Mutations in an antibody Fv modeled against a four helix bundle protein

The target is a four helix bundle protein from Bacteroidota, or possibly one domain of it: MFDFEKLDVYKKAKTFNSRIRDLLKTTKLDTSTNDQLRRAAFSIVLNLAEGSGRFTKPDRRNFYIISRSSIFECIAILDVLKDESLIEEKEFSEFYNQADELSRMLFTMIKNLQQ

The starting binder is an antibody Fv: VH: QVQLQESGAELVRPGASVKLSCKASGYDYIFYRINWVKQRPGQGLEWIGNIYIRVGDTNYNQKFKDKATLTVDKSSNTAYIQLSSPTSEDSAVYYCTRLVEVFYYWGQGTTLTVSA VL: DIQLTQSPALMSASPGEKVTMTCSASSSVMYFYWYQQKPRSSPKPWIYLASNLASGVPARFSGSGSGTSYSLTISSMEAEDAATYYCQQDNFSSWTFGGGTKLELK

A model of the two together, with the target as the first chain:
């Protein structure tokens, strides 16, 4: 685990969130689904930032766990949207690949905070 | 527990199409990525490429992009590698590996022999 | 692609000796791994994320490094440690392997 990954992961989390927001602008979804996906994607960024401001390893680790869990929530929602033909399979695949990268970066950060 | 079930050893003639399989089981992880690795007798490890079982997206080592085709059967969690126009240089052990978070599980390998 | 250069290609050690082998990358590496391979066996995960021992790996092994420079150390050589060791990098889309370090018992 290297310190510059924190900066890189934050940039990638913002890019992912931006792409989700672009999807929400161009895809007609019911209000509840729109809100849930928007909040899940933003939660990735916010919890990463919150964890970076914590002094203790357990506090930082917990926020990074929440950030990572929000990635899985985004993919679960996107998977349902794909099954309902509200997004293309290629579009889902692109989010899926980005989510895998983010999830692995966060897992590494979480692991490094255990000792 | 993670398990990788690979197809058995193959003996083929040059030019005959060959397709090896790798079935993943034992752990539910949303990001099912299978990597394929080639090792010729007495030589080092070469990465061929990877594929996401869930979505079928691939990445290839440029050396192998005209030789290997990676595919999946999503319903059976099985990844495949197909080698086009095999030659004796394709004789090797082919490993599949499965990523779980940051840890790679390896199969025992499938020996391919391309006879003259 | 990131190139990995392992050094030395071949080395020997007597029981009890400290062993250190290195792996240099042409550019900074994101995720770094070591594998142990014995003849007629598949590669075995040995060290993941540069410094974490895989399950069942003896505590005499350690890994260190970051950026472009990595090492695997055996604090006290044992006969069972004779094997070929490979380094590997993972940059999310592709892998690279080093050429291997063959460690022999002297």
């Amino acid at each position: 685990m290297f310190d510059f990954e924190k900066l890189d992961v934050y940039k990638k989390a913002k890019t992912f969130n931006s792409r989700i927001r672009d999807l929400l602008k161009t895809t007609k979804l019911d209000t509840s689904t729109n809100d849930q996906l928007r909040r899940a994607a933003f939660s990735i960024v916010l919890n990463l930032a919150e964890g970076s401001g914590r002094f203790t390893k357990p506090d930082r680790r917990n926020f990074y766990i929440i950030s990572r869990s929000s990635i899985f929530e985004c993919i679960a929602i996107l998977d349902v949207l794909k099954d309902e033909s509200l997004i293309e399979e290629k579009e889902f695949s692109e989010f899926y690949n980005q989510a895998d990268e983010l999830s692995r970066m966060l897992f590494t950060m979480i692991k490094n905070l255990q000792q | 527990q993670v398990q990788l079930q690979e197809s058995g050893a193959e003996l083929v003639r040059p030019g005959a199409s060959v397709k090896l399989s790798c079935k993943a089981s034992g752990y539910d992880y949303i990001f099912y990525r299978i990597n394929w690795v080639k090792q010729r007798p007495g030589q080092g490890l070469e990465w061929i490429g990877n594929i996401y079982i869930r979505v079928g997206d691939t990445n290839y080592n440029q050396k192998f992009k005209d030789k290997a085709t990676l595919t999946v059967d999503k319903s059976s969690n099985t990844a495949y590698i197909q080698l086009s126009s095999p030659t004796s240089e394709d004789s090797a052990v082919y490993y599949c590996t499965r990523l779980v978070e940051v840890f790679y599980y390896w199969g025992q390998g499938t020996t391919l022999t391309v006879s003259a | 692609d990131i190139q990995l250069t392992q050094s030395p290609a071949l080395m020997s050690a007597s029981p009890g000796e400290k062993v250190t082998m290195t792996c240099s990358a042409s550019s900074s590496v994101m995720y770094f791994y070591w594998y142990q391979q014995k003849p007629r066996s598949s590669p075995k995960p040995w060290i993941y994320l540069a410094s974490n021992l895989a399950s069942g790996v003896p505590a005499r092994f350690s890994g260190s490094g970051s950026g472009t420079s990595y090492s695997l150390t055996i604090s006290s050589m044992e006969a069972e440690d004779a094997a070929t060791y490979y380094c590997q990098q993972d940059n999310f889309s592709s892998w690279t392997f080093g050429g291997g370090t063959k460690l022999e018992l002297k």

The site is helical. Target Phe72, Ile75, Phe92 and Tyr96 form a hydrophobic patch, followed by acidic Asp100 and Glu101 and a stretch bearing Arg104, Met105, Phe107 and Thr108. Binder residues are marked HC (heavy chain) or LC (light chain) and numbered sequentially along each chain; unmarked residues belong to the target. All structures are computed, so every effect on binding is a prediction, not a measurement.

The first mutant is HC Y29W + HC D57T. HC Tyr29 hydrogen-bonds to Arg68, and HC Asp57 to Ser93 and Asn97. The predicted outcome is a large loss of affinity. No reliable complex emerges, so the effects of the bulkier ring and the missing carboxylate cannot be separated.

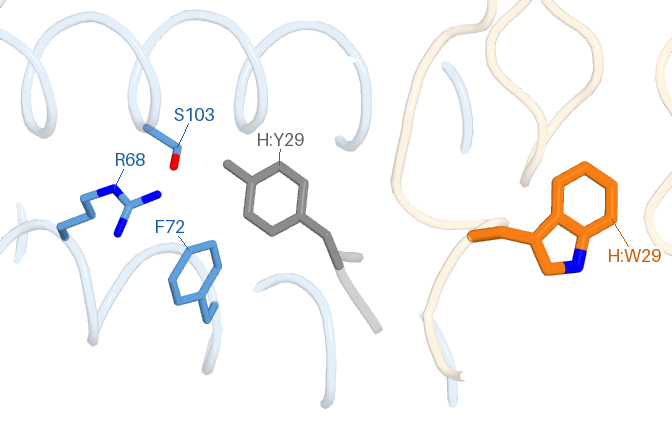
HC Y29W overlaid on the baseline pose, with the old side chain gray, the new one orange, and target Arg68, Phe72 and Ser103 blue. Throughout, dashed lines are the polar contacts of just the one model drawn; the text counts only contacts that most of the models share.

HC R33D reverses the charge of an arginine that forms a salt bridge with Asp100 and lies near Arg104. The expected effect is that binding gets much weaker. The mutant's placement is uncertain, but an aspartate here would plausibly repel Asp100.

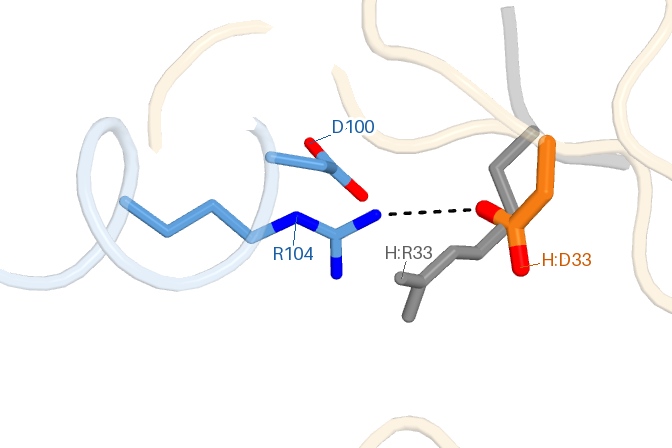
HC R33D with target Asp100 and Arg104.

HC F31Q replaces a CDR-H1 ring nestled among Phe72, Tyr96, Ala99, Asp100 and Ser103. In this mutant, the modeled association is far weaker than in the baseline. No dependable pose is found; a polar amide is presumably a poor filler for this largely hydrophobic hollow.

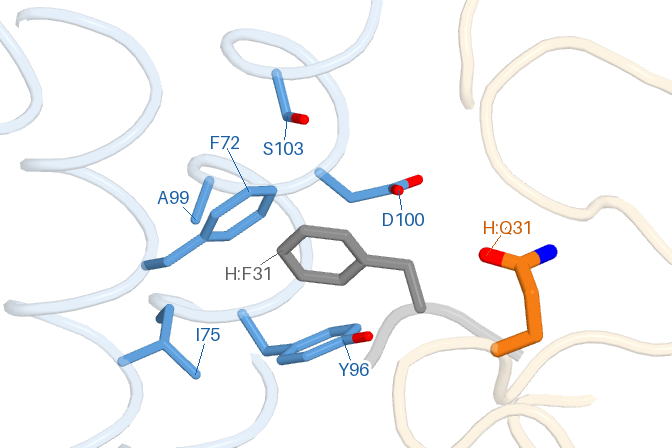
HC F31Q with target Phe72, Ile75, Tyr96, Ala99, Asp100 and Ser103.

HC F31Y adds a hydroxyl to the same ring beside Phe72 and Tyr96. What it produces is much weaker predicted binding. The complex is poorly defined, though the hollow may lack room for a hydroxyl or a way to compensate for burying it.

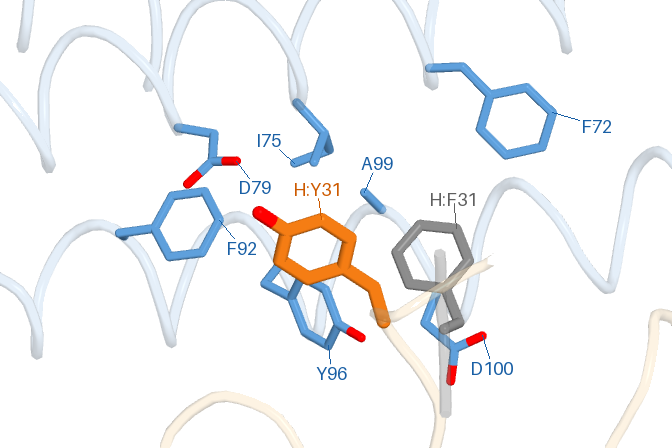
HC F31Y overlaid on the baseline pose, near target Phe72, Ile75, Asp79 and Tyr96.

HC I30M + LC F92R changes two hydrophobic contacts. HC Ile30 rests against Phe72 and Ile75, with a backbone hydrogen bond to Tyr96, while LC Phe92 lies on Glu101, Arg104 and Met105. The prediction is a large drop in affinity, with no trustworthy geometry. Flexible methionine may fit less snugly, or the new arginine may be repelled by Arg104.

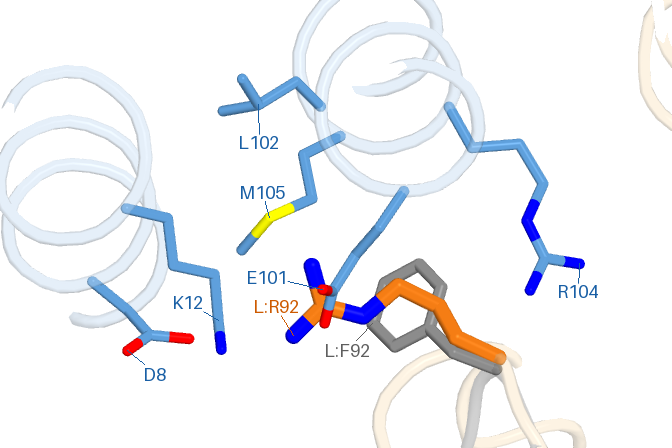
LC F92R overlaid on the baseline pose, near target Lys12, Glu101, Arg104 and Met105.

HC I30E + HC F31V alters the two neighbors that share Phe72. Binding is expected to become far weaker. The model cannot place the binder reliably, perhaps because a charge now faces the hydrophobic patch while valine fills less of it than the ring does.

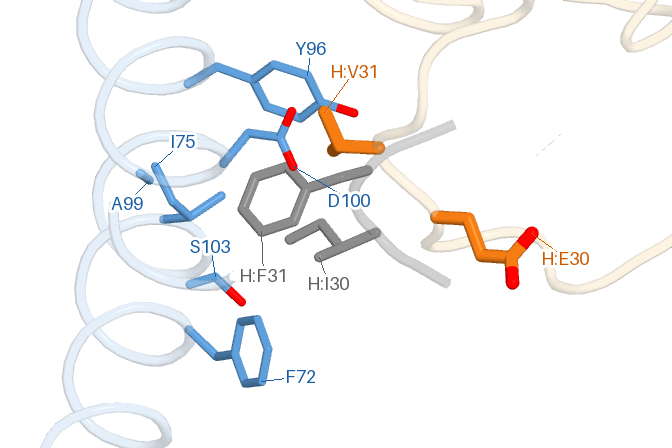
HC I30E + HC F31V overlaid on the baseline pose, near target Phe72, Ile75 and Tyr96.

HC R33Q + LC M30N substitutes neutral amides for the arginine paired with Asp100 and a methionine that only grazes Met105. Here the computed association is stronger than in the baseline, and both mutations are carried forward. HC Gln33 just brushes Arg104, and LC Asn30 has no lasting contact. LC Tyr31 gains a hydrogen bond to Thr108 and LC Phe92 a backbone one to Arg104, while HC Tyr52 stops packing against Asn97. Relief of repulsion from Arg104 may outweigh the lost salt bridge, although neither mutation is tested alone.

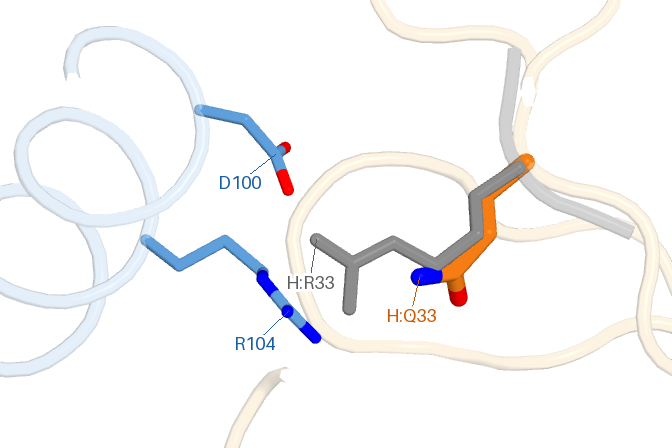
HC R33Q with target Asp100 and Arg104.

HC R54I + LC F92Y involves both chains. HC Arg54 pairs with Asp79, leans on Tyr96 and sits near Lys82; LC Phe92 covers Glu101, Arg104 and Met105. The pair produces much weaker modeled binding. HC Ile54 keeps only Tyr96 and LC Tyr92 only Glu101. LC Tyr31 loses its bond to Thr108, though HC Phe31 reaches Ile75. The losses may add up, but their shares are unknown.

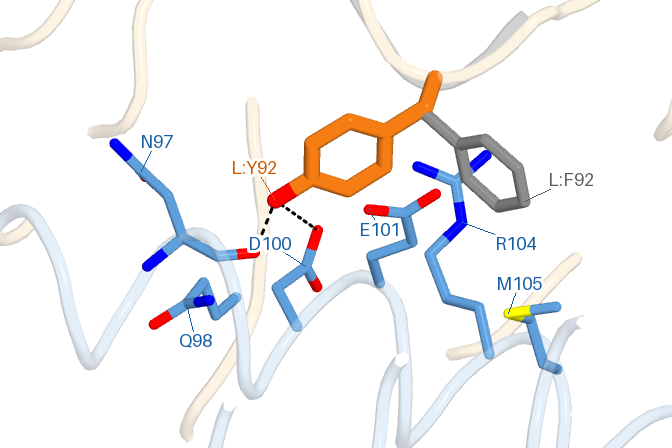
LC F92Y with target Asn97, Gln98, Glu101, Arg104 and Met105.

LC N52A + LC D90E trims an asparagine touching Lys111 and lengthens the aspartate paired with Arg104. The predicted outcome is a steep loss of affinity. LC Ala52 makes no stable contact, while LC Glu90 keeps the salt bridge. Arg104 gains a backbone hydrogen bond with HC Glu101 but loses bonds with HC Tyr104 and LC Tyr31, and the latter's bond to Thr108 also breaks. The longer acid may disturb the arrangement around Arg104, and losing Lys111 could contribute.

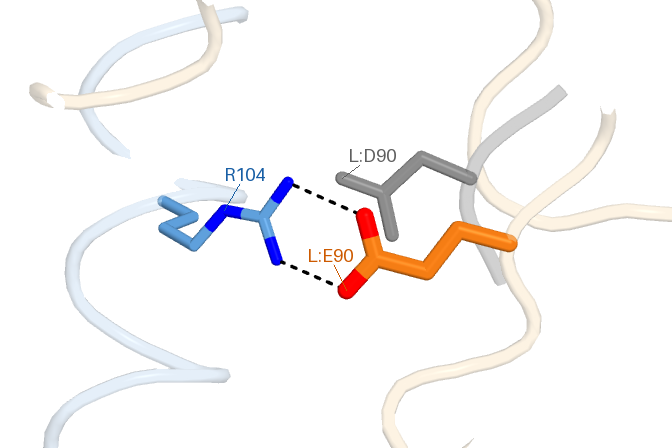
LC D90E with target Arg104.

HC R54K + LC Y31D swaps the basic partner of Asp79 and removes a ring that lies against Arg104 and Thr108, hydrogen-bonding to Thr108 and the backbone of Arg104 and Met105. The predicted effect is that binding gets far weaker. No credible pose results. Aspartate probably cannot replace the ring's packing surface, though the lysine may also be responsible.

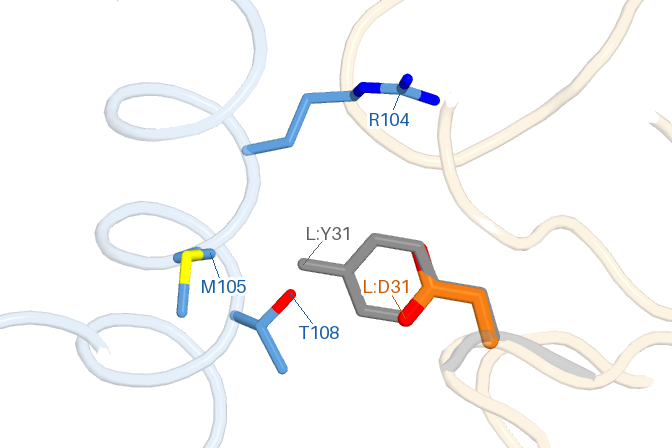
LC Y31D overlaid on the baseline pose, near target Arg104, Met105 and Thr108.

HC E101S + LC F92N shrinks a glutamate resting on Phe107 and the ring over Glu101, Arg104 and Met105. This mutant is predicted to hold the target much more weakly than the baseline does. Its contacts are unresolved, but both small polar replacements would offer less surface to bury.

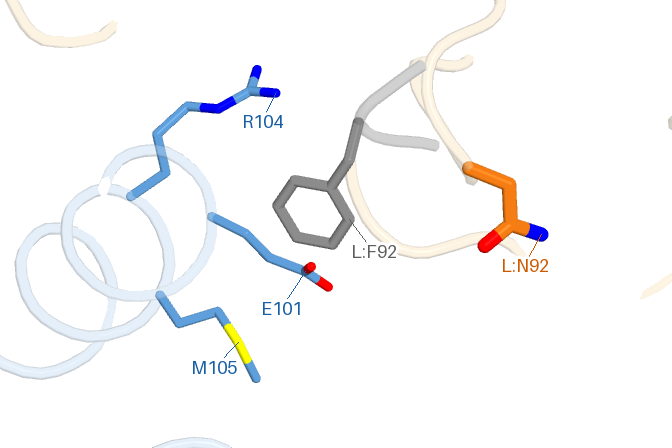
LC F92N overlaid on the baseline pose, near target Glu101, Arg104 and Met105.

HC Y104D puts an acid in place of the CDR-H3 tyrosine that hydrogen-bonds to Arg104. It yields far weaker computed binding and no well-defined complex. The short aspartate may pay the cost of shedding water without reaching Arg104.

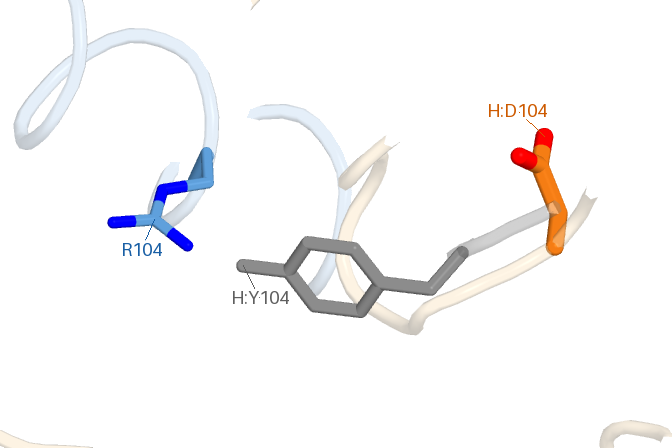
HC Y104D overlaid on the baseline pose, near target Arg104.

HC I30F + HC F31V shifts the aromatic ring by one position in the pair covering Phe72, Ile75 and Tyr96. The prediction is a large loss of affinity. Neither new residue stays in contact with the target, and HC Tyr29 loses its bond to Arg68. The patch appears to need a particular shape as well as hydrophobicity.

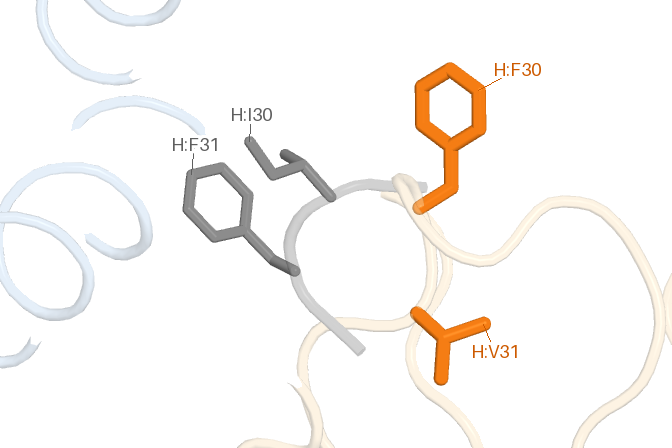
HC I30F + HC F31V, with the baseline binder overlaid on the mutant's pose and no target residue drawn.

HC D57V + HC Y104L places aliphatic side chains where aspartate hydrogen-bonds to Ser93 and Asn97 and tyrosine to Arg104. Binding is expected to get much stronger, and this mutant becomes the baseline. HC Val57 sits against Phe92 and Ser93, whereas HC Leu104 has no persistent target contact. HC Phe31 adds Ile75, and hydrogen bonds form from HC Gln33 to Asp100 and from HC Tyr52 to Asn97. HC Arg54 leaves Asp79 and Tyr96, and HC Tyr32 loses a backbone bond to Tyr96. Valine plausibly extends coverage of the hydrophobic patch and leucine may act indirectly, but neither can be credited alone.

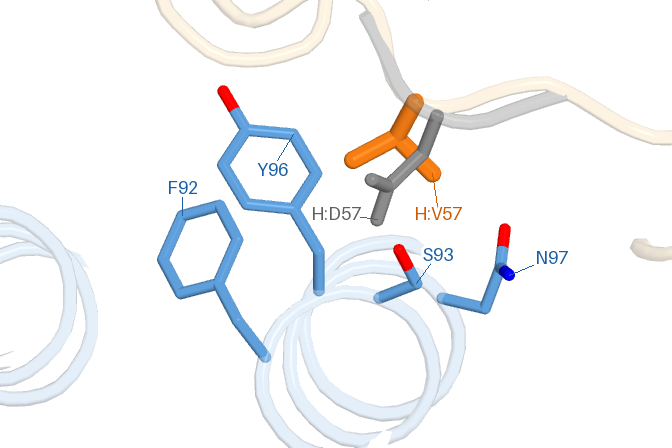
HC D57V with target Phe92, Ser93, Tyr96 and Asn97, the previous baseline overlaid on the mutant's pose.

LC Y31F removes the hydroxyl from a tyrosine that now lies on Arg104 and hydrogen-bonds to that residue's backbone and to Thr108. In this mutant, the modeled association is stronger than in the baseline, and the mutation is kept. LC Phe31 presses against Arg104 and Met105, both of which LC Phe92 gives up. LC Asn30 gains a hydrogen bond to Glu101, LC Tyr48 meets Lys111, and LC Leu49 meets Thr108. The ring seems to matter more than the hydroxyl, whose removal may let the light chain settle differently.

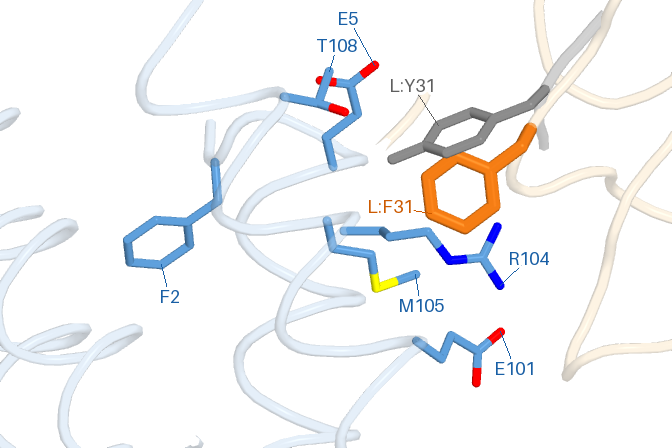
LC Y31F with target Glu101, Arg104, Met105 and Thr108.

The best design carries HC R33Q + HC D57V + HC Y104L + LC M30N + LC Y31F, has a confidently modeled interface, and is predicted to bind far better than the start: VH: QVQLQESGAELVRPGASVKLSCKASGYDYIFYQINWVKQRPGQGLEWIGNIYIRVGVTNYNQKFKDKATLTVDKSSNTAYIQLSSPTSEDSAVYYCTRLVEVFLYWGQGTTLTVSA VL: DIQLTQSPALMSASPGEKVTMTCSASSSVNFFYWYQQKPRSSPKPWIYLASNLASGVPARFSGSGSGTSYSLTISSMEAEDAATYYCQQDNFSSWTFGGGTKLELK

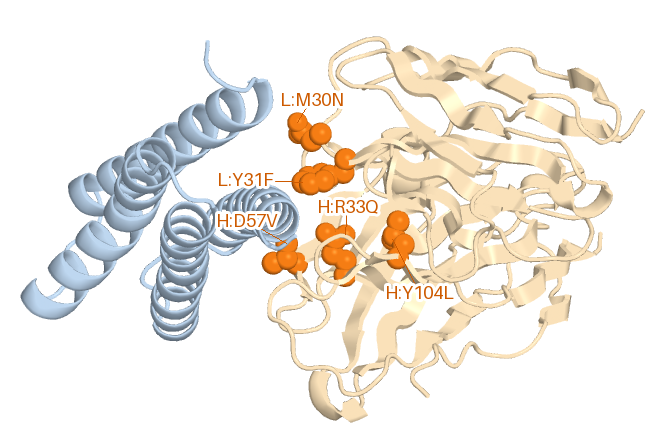
The final complex, with the target pale blue, the binder pale orange, and side chains that differ from the start as orange spheres.

The predictions favor a close hydrophobic fit over Phe72, Ile75, Phe92 and Tyr96, supplied by HC Ile30, HC Phe31, HC Val55 and HC Val57. The evidence is clearest for HC Phe31, where even tyrosine fares badly. Near Asp100 and Asn97 they favor neutral hydrogen bonding, as from HC Gln33 and HC Tyr52. Around Arg104 they favor LC Phe31 and, on the evidence of paired mutations only, the short acid LC Asp90, with LC Phe92 beside Glu101. HC Glu101, HC Val102 and HC Phe103 cover Phe107.

The predictions disfavor polar or smaller residues at HC position 31, aspartate at HC positions 33 and 104, and combinations that remove the ring at LC position 31 or 92. Individual salt bridges and hydrogen bonds appear more negotiable, since each predicted improvement gives up at least one.